# Mutations of a nanobody at the V-type domain of link protein 2

The target was the Ig-like V-type domain of human hyaluronan and proteoglycan link protein 2, and the binder was a 113-residue nanobody. All structures and binding effects described here were predicted by a model, and none was measured.

Target sequence: PHYLLPPIHEVIHSHRGATATLPCVLGTTPPSYKVRWSKVEPGELRETLILITNGLHARGYGPLGGRARMRRGHRLDASLVIAGVRLEDEGRYRCELINGIEDESVALTLS

Starting nanobody: QVQLVESGGGLVQPGRSLRLSCAASGYRVSGGRTAWYRQAPGKQRELVASIYTDGDTFYADSVKGRFTISRDNGKNTVYLQMNSLKPEDTAVYYCNVRSYDYWGQGTQVTVSS

Residues are numbered sequentially along each chain, not by an antibody scheme. Mutations always refer to the binder.

The starting design lay across a strongly charged face of the target. In CDR1, Y27 rested on target L45, G31 made a backbone hydrogen bond with target E47, and R33 paired with target D103. In CDR2, D54 and D56 formed salt bridges with target R36, and D56 with K34 as well, while Y52 and F58 covered target I98. In CDR3, R98 paired with target E96 and D103, S99 hydrogen-bonded to target E47, and Y100 lay against target L45. Each mutant was made from the best design so far, called the reference, and compared with it.

1. G31N/G32I replaced two CDR1 glycines, the first bonded to the backbone of target E47 and the second without a steady contact. Next to the starting design, this mutant was predicted to bind far better, and it became the reference. N31 kept the backbone bond and leaned on target R46, while I32 met target L45 and E47. Binder R98 traded target D103 for E47, and Y100 lost a hydrogen bond. The side chains probably buried more surface and stiffened the loop, although their contributions were not separated.

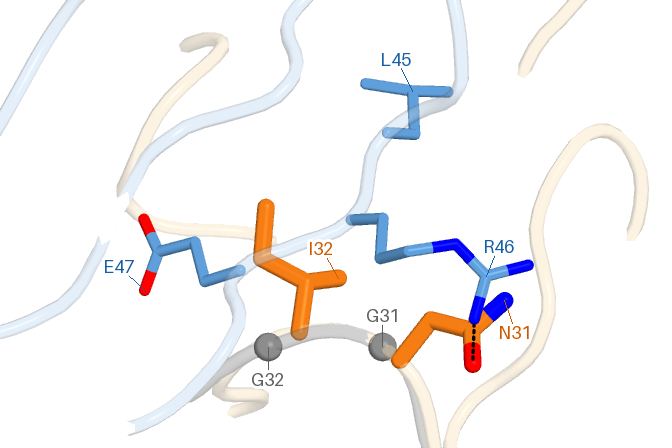
G31N/G32I beside target L45, R46 and E47, with old side chains in gray, new ones in orange and target residues in blue. Dashes in these pictures mark polar contacts in a single prediction; the discussion ignores those that don't recur across predictions.

2. R33N/Y52V/D54M/D56F removed the salt bridges from R33 to target E96 and D103, from D54 to target R36, and from D56 to target K34. It also removed the Y52 ring, which touched target R36, E96 and I98 and hydrogen-bonded to D103. The model classed the mutant as strongly affinity-lowering and could not place it reliably. Stripping away so much charge complementarity was the likely cause.

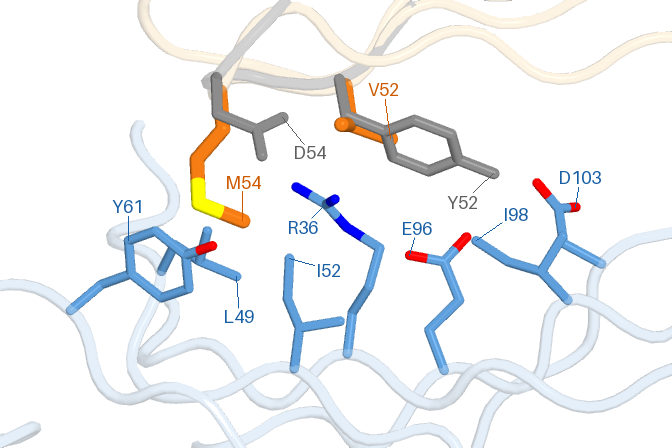
D54M and Y52V laid onto the reference pose, near target R36, L49, E96 and I98.

3. Y52H/T53P/D101Q changed the same tyrosine, a threonine that grazed target R36 and E47, and an aspartate with no steady contact. Predicted binding moved downward from the reference. H52 stayed against target R36 and hydrogen-bonded to E96 but no longer reached I98 or D103, and binder S50 also lost its bond to target D103. P53 and Q101 added little, so these losses may have gone uncompensated.

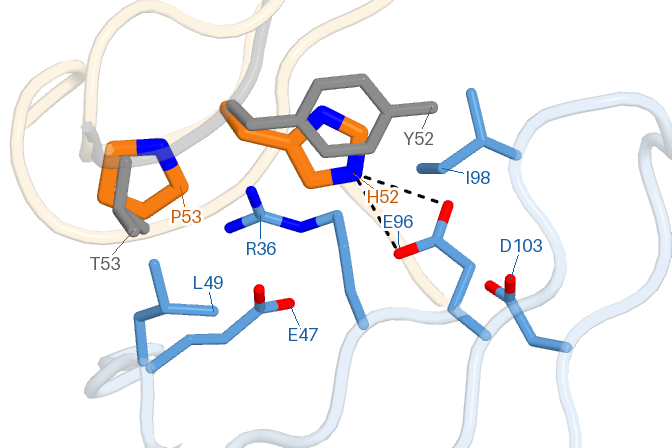
Y52H and T53P near target R36, E47, E96, I98 and D103.

4. R33S/Y52P/F58L/Y100W altered the arginine paired with target E96 and D103, both rings over target I98, and Y100, which now had no steady partner. The binder was expected to end up binding far worse, and no dependable pose emerged. Losing the salt bridges and aromatic cover together may explain this.

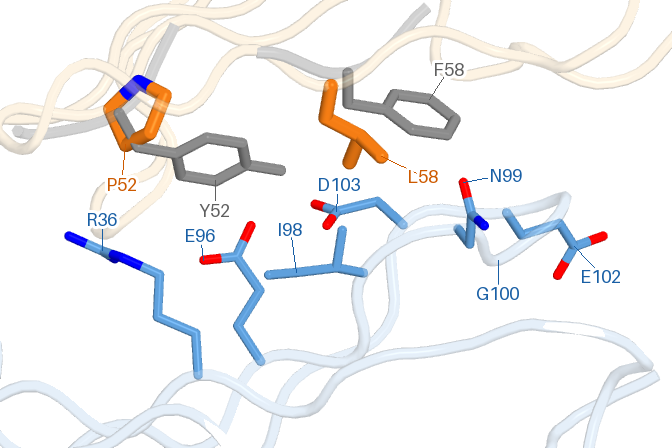
F58L and Y52P near target R36, I98, G100 and E102.

5. N31Y/Y52I/R98N changed N31, which lay on target R46, the Y52 ring beside target R36, and R98, which paired with target E47 and E96 but sat close to the like-charged R94. Compared with the reference, predicted binding was far worse. The placement was too uncertain to read contacts from, and no single mutation could be blamed.

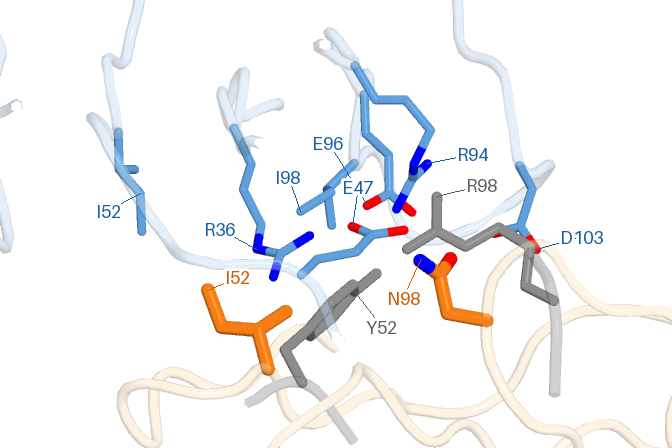
R98N and Y52I near target R36, E47, R94 and E96.

6. G26L/I32T/S50M/S99G replaced a glycine that brushed target L45, the isoleucine against target L45 and E47, the serine bonded to target D103, and a serine with no steady contact. The mutant was predicted to lower affinity sharply, and the model did not settle on a pose. Threonine offers less nonpolar surface than isoleucine, and methionine cannot replace a hydroxyl, so both may have contributed.

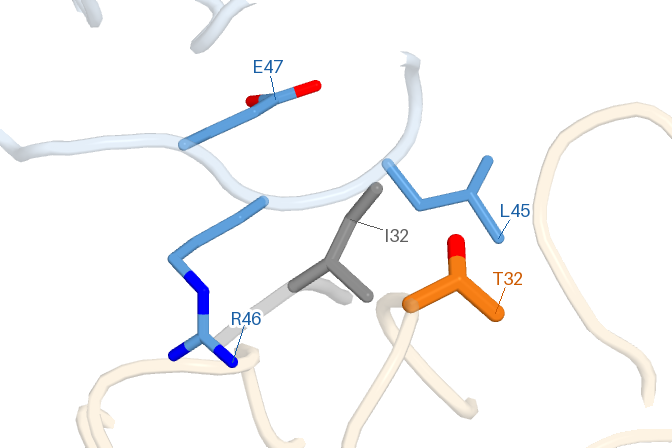
I32T beside target L45, R46 and E47.

7. R33Y/F58K exchanged the arginine bridging target E96 and D103, and the phenylalanine lying on target I98, G100 and E102. In the model, binding fell steeply and the docking became unreliable. Each replacement of R33 so far had ended this way, suggesting that its charge anchored the binder, although it was never mutated alone.

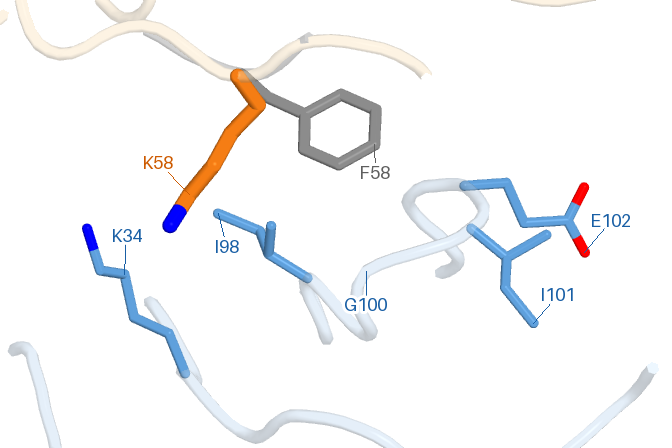
F58K laid onto the reference pose, near target K34, I98, G100 and E102.

8. N31K/Y100N changed the asparagine against target R46 and the tyrosine that lacked a steady contact. The binder came out with weaker predicted binding. K31 kept both the R46 contact and the backbone bond to target E47, and N100 found no partner. Binder V97 reached target L45, while binder L47 left target E102. A lysine beside an arginine may be unfavorable, but the contacts gave no clear explanation.

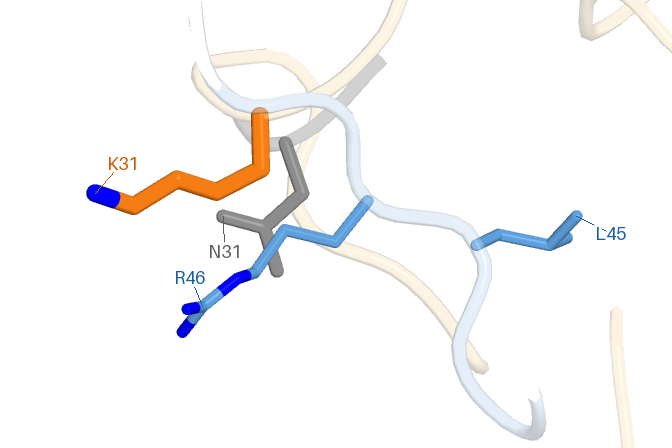
N31K beside target L45 and R46.

9. G26Y/I32V/D54L/Y100W altered G26 at the edge of target L45, I32 against target L45 and E47, D54 in its salt bridge with target R36, and the unengaged Y100. Against the reference, the mutant was computed to bind far worse. L54 met target L49 and Y61, and W100 met target L45, but V32 lost target E47 and Y26 made no steady contact. The new nonpolar contacts apparently did not make up for the lost ion pair and the shorter side chain at 32.

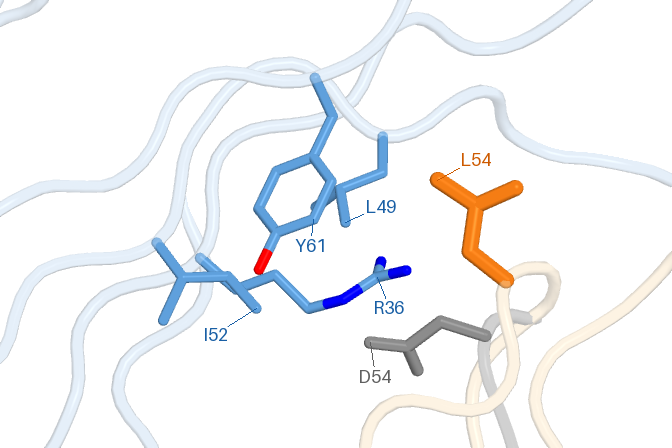
D54L near target R36, L49 and Y61.

10. Y52H/R98G replaced the tyrosine spanning target R36, E96, I98 and D103, and the arginine paired with target E47 and E96. The prediction classed it as affinity-lowering. H52 touched only target R36, and G98 hydrogen-bonded through its backbone to target R94. Binder L47 and S50 lost their contacts with target E102 and D103, respectively. The repulsion from R94 was gone, but seemingly nothing replaced the arginine at the acidic residues.

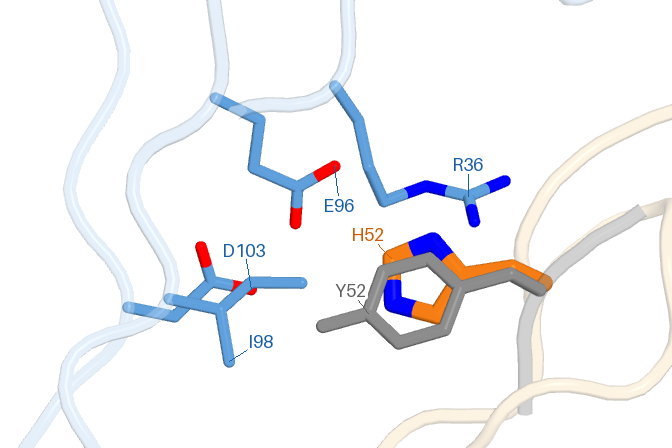
Y52H near target R36, E96, I98 and D103.

11. N31Q/I32V/Y52F/Y100M changed the CDR1 pair lying along target L45 to E47, the tyrosine bonded to target D103, and the unengaged Y100. Modelled binding moved far below that of the reference. Q31 kept the asparagine's contacts and M100 reached target L45 and R46, but V32 lost target L45 and F52 lost target E96 and D103. Binder R98 also gave up its salt bridges. Several modest substitutions seem to have added up to a disrupted polar network.

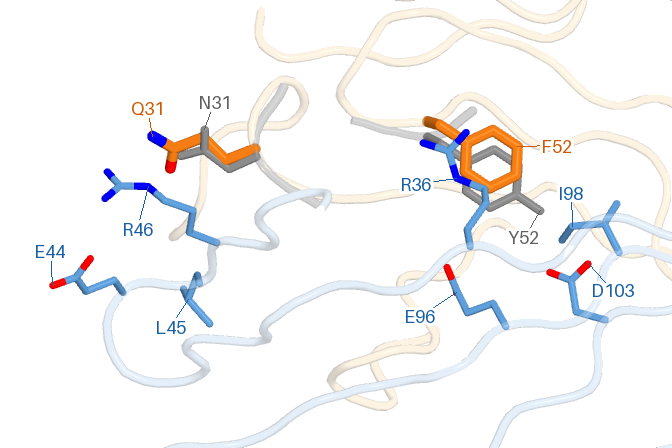
Y52F and N31Q near target R36, R46, E96, I98 and D103.

12. Y52H/T53P/R98G/S99Y changed Y52 over target R36 and I98, T53 at the fringe of target R36 and E47, R98 at target E47 and E96, and the unengaged S99. The binder was predicted to end up binding better, and this mutant became the reference. Y99 lay across target R94, E96, D103 and S105 and hydrogen-bonded to both acids. H52 bonded to target E96, P53 met target E47, and G98 bonded to target R94. The first three mutations had appeared in mutants 3 and 10 without predicted benefit, which pointed to Y99, perhaps given room by the glycine. It was not tested alone.

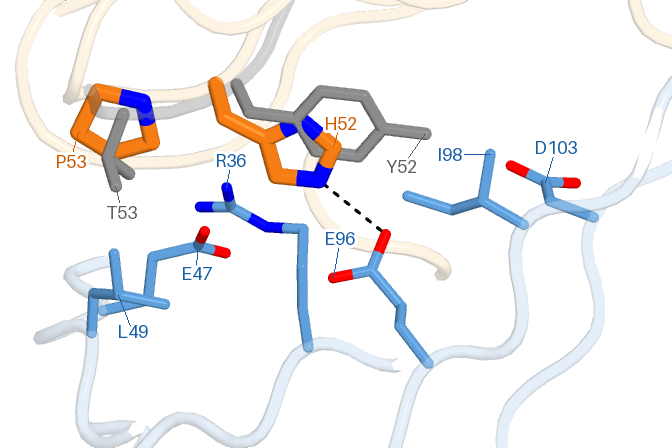
Y52H and T53P near target R36, E47, E96, I98 and D103.

13. I32L/H52Y/F58N/G98Y altered I32 along target L45 to E47, H52 at target R36 and E96, F58 on target I98 and G100, and G98, bonded to target R94. Next to the new reference, predicted binding was worse. L32 and Y52 kept their predecessors' contacts, and N58 kept only target I98. Y98 met target V40, E47 and R94, but binder Y99 lost some contact with target D103, and Y100 left target P42 and L45. The added ring may have crowded its neighbors.

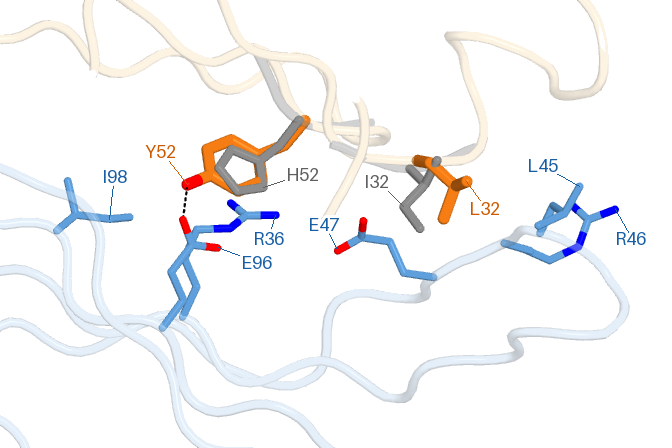
H52Y and I32L near target R36, L45, R46, E47 and E96.

14. Y27W/I32T/Y59F/G98Y replaced Y27 and I32, both on target L45, Y59, which skimmed target G100, and the glycine bonded to target R94. The mutant was computed to be strongly affinity-lowering. W27 and F59 behaved much as before, while T32 bonded to target E47 but lost R46. Y98 lay on target V40, P42 and L45, and binder Y99 drew back from target D103 and S105. Again, bulk at 98 appeared to disturb Y99.

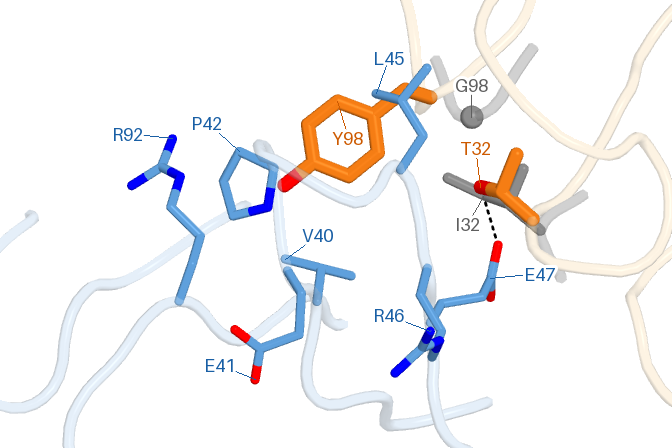
I32T and G98Y near target V40, P42, L45, R46 and E47.

15. G26S/P53I changed the glycine at the edge of target L45 and the proline against target E47. Predicted binding dropped far below the reference. I53 reached target L49 as well as E47, and binder S50 and H52 gained hydrogen bonds. However, S26 had no steady contact, I32 left target R46, and Y102 left target L45. The contacts did not explain so large a drop, although glycine and proline may have been shaping their loops.

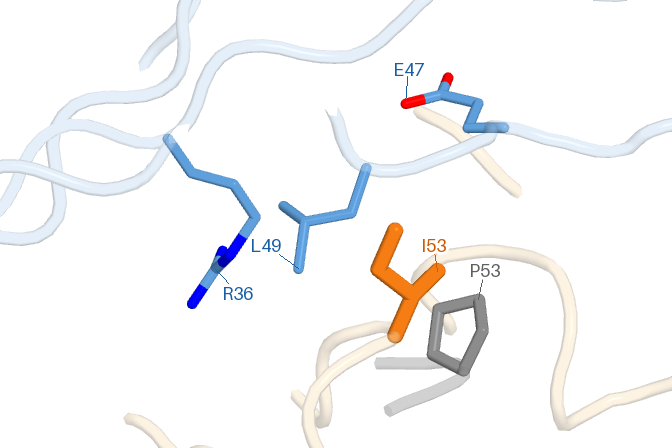
P53I near target R36, E47 and L49.

16. Y27Q/I32T/F58Y/Y99M altered Y27 and I32 on target L45, F58 on target I98 and G100, and Y99, bonded to target E96 and D103. The binder was expected to bind worse, and its pose shifted. Q27, T32 and Y58 all made new hydrogen bonds, but M99 kept only nonpolar-type contact with target R94 and E96. Binder D56 lost target K34, and Y100 moved from target P42 and L45 to D103. The tyrosine at 99 may have helped hold the earlier orientation.

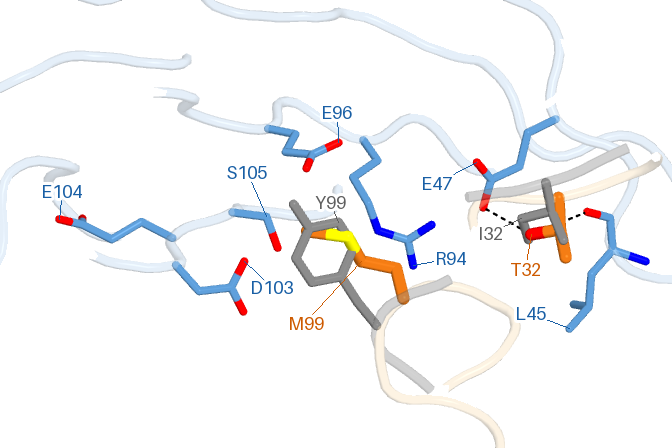
Y99M and I32T near target L45, E47, R94, E96 and D103.

17. R28T/T34N/F58A changed two CDR1 residues with no steady contacts and the phenylalanine on target I98 and G100. Relative to the reference, the mutant was predicted to bind better, and it took over that role. T28 and N34 remained unengaged, and A58 only grazed target I98. Elsewhere, binder S50 regained its bond to target D103, and Y100 bonded to target R94. The binder may have settled differently, but the mutated residues' own contacts did not explain the gain.

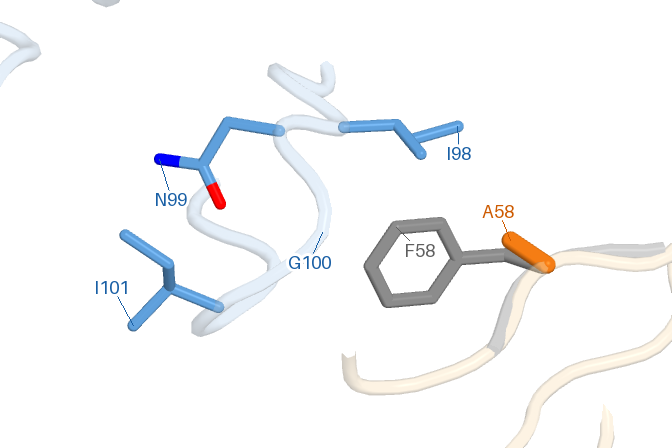
F58A near target I98, G100 and I101.

18. S50N/H52E/Y99R replaced S50, bonded to target D103, H52, bonded to target R36 and E96, and Y99, spread from target R94 to S105. The model rated it as strongly affinity-lowering. E52 paired with target R36 but lay near the acidic E47, E96 and D103. R99 paired with target E96 and D103 but lay near R94, and N50 lost the serine's bond. Each new salt bridge came with a like-charged neighbor, which probably offset its benefit.

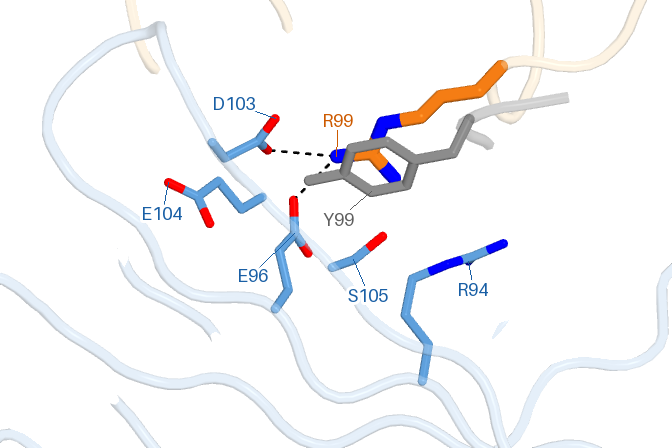
Y99R near target R94, E96, D103 and S105.

The best design was mutant 17, which carried G31N/G32I, Y52H/T53P/R98G/S99Y and R28T/T34N/F58A. It was predicted to bind far better than the starting design, with a confidently modelled interface.

Final nanobody: QVQLVESGGGLVQPGRSLRLSCAASGYTVSNIRNAWYRQAPGKQRELVASIHPDGDTAYADSVKGRFTISRDNGKNTVYLQMNSLKPEDTAVYYCNVGYYDYWGQGTQVTVSS

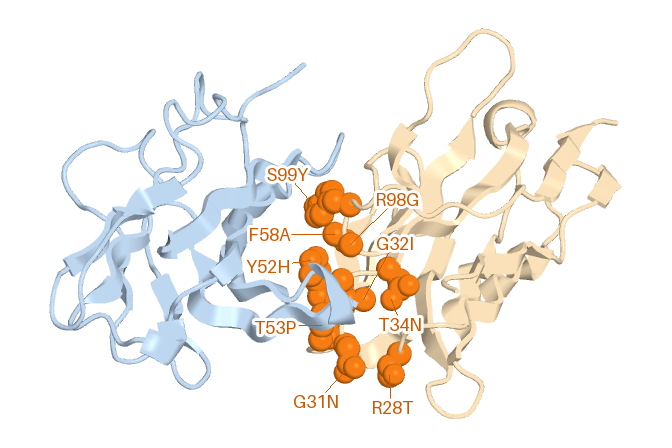
The final complex, with the target in pale blue, the binder in pale orange and side chains that differ from the start as orange spheres.

Because mutations always came in groups, the preferences at single positions remain inferences. The predictions favored fixed charges at a few binder sites: arginine at 33 for target E96 and D103, and aspartates at 54 and 56 for target R36 and K34. Where the target's acids and bases lay side by side, they favored neutral hydrogen-bonding residues, namely serine at 50, histidine at 52 and tyrosine at 99. The last two came with proline at 53 and glycine at 98.

Along target L45 to E47, the predictions favored asparagine at binder position 31 and isoleucine at 32, with tyrosines at 27, 100 and 102 covering L45. A ring at 58 was dispensable in the final setting. They disfavored mutants that removed the anchoring charges, replaced I32 or G26, put bulk at 98 beside Y99, or introduced a charge that gained one partner while facing a like charge.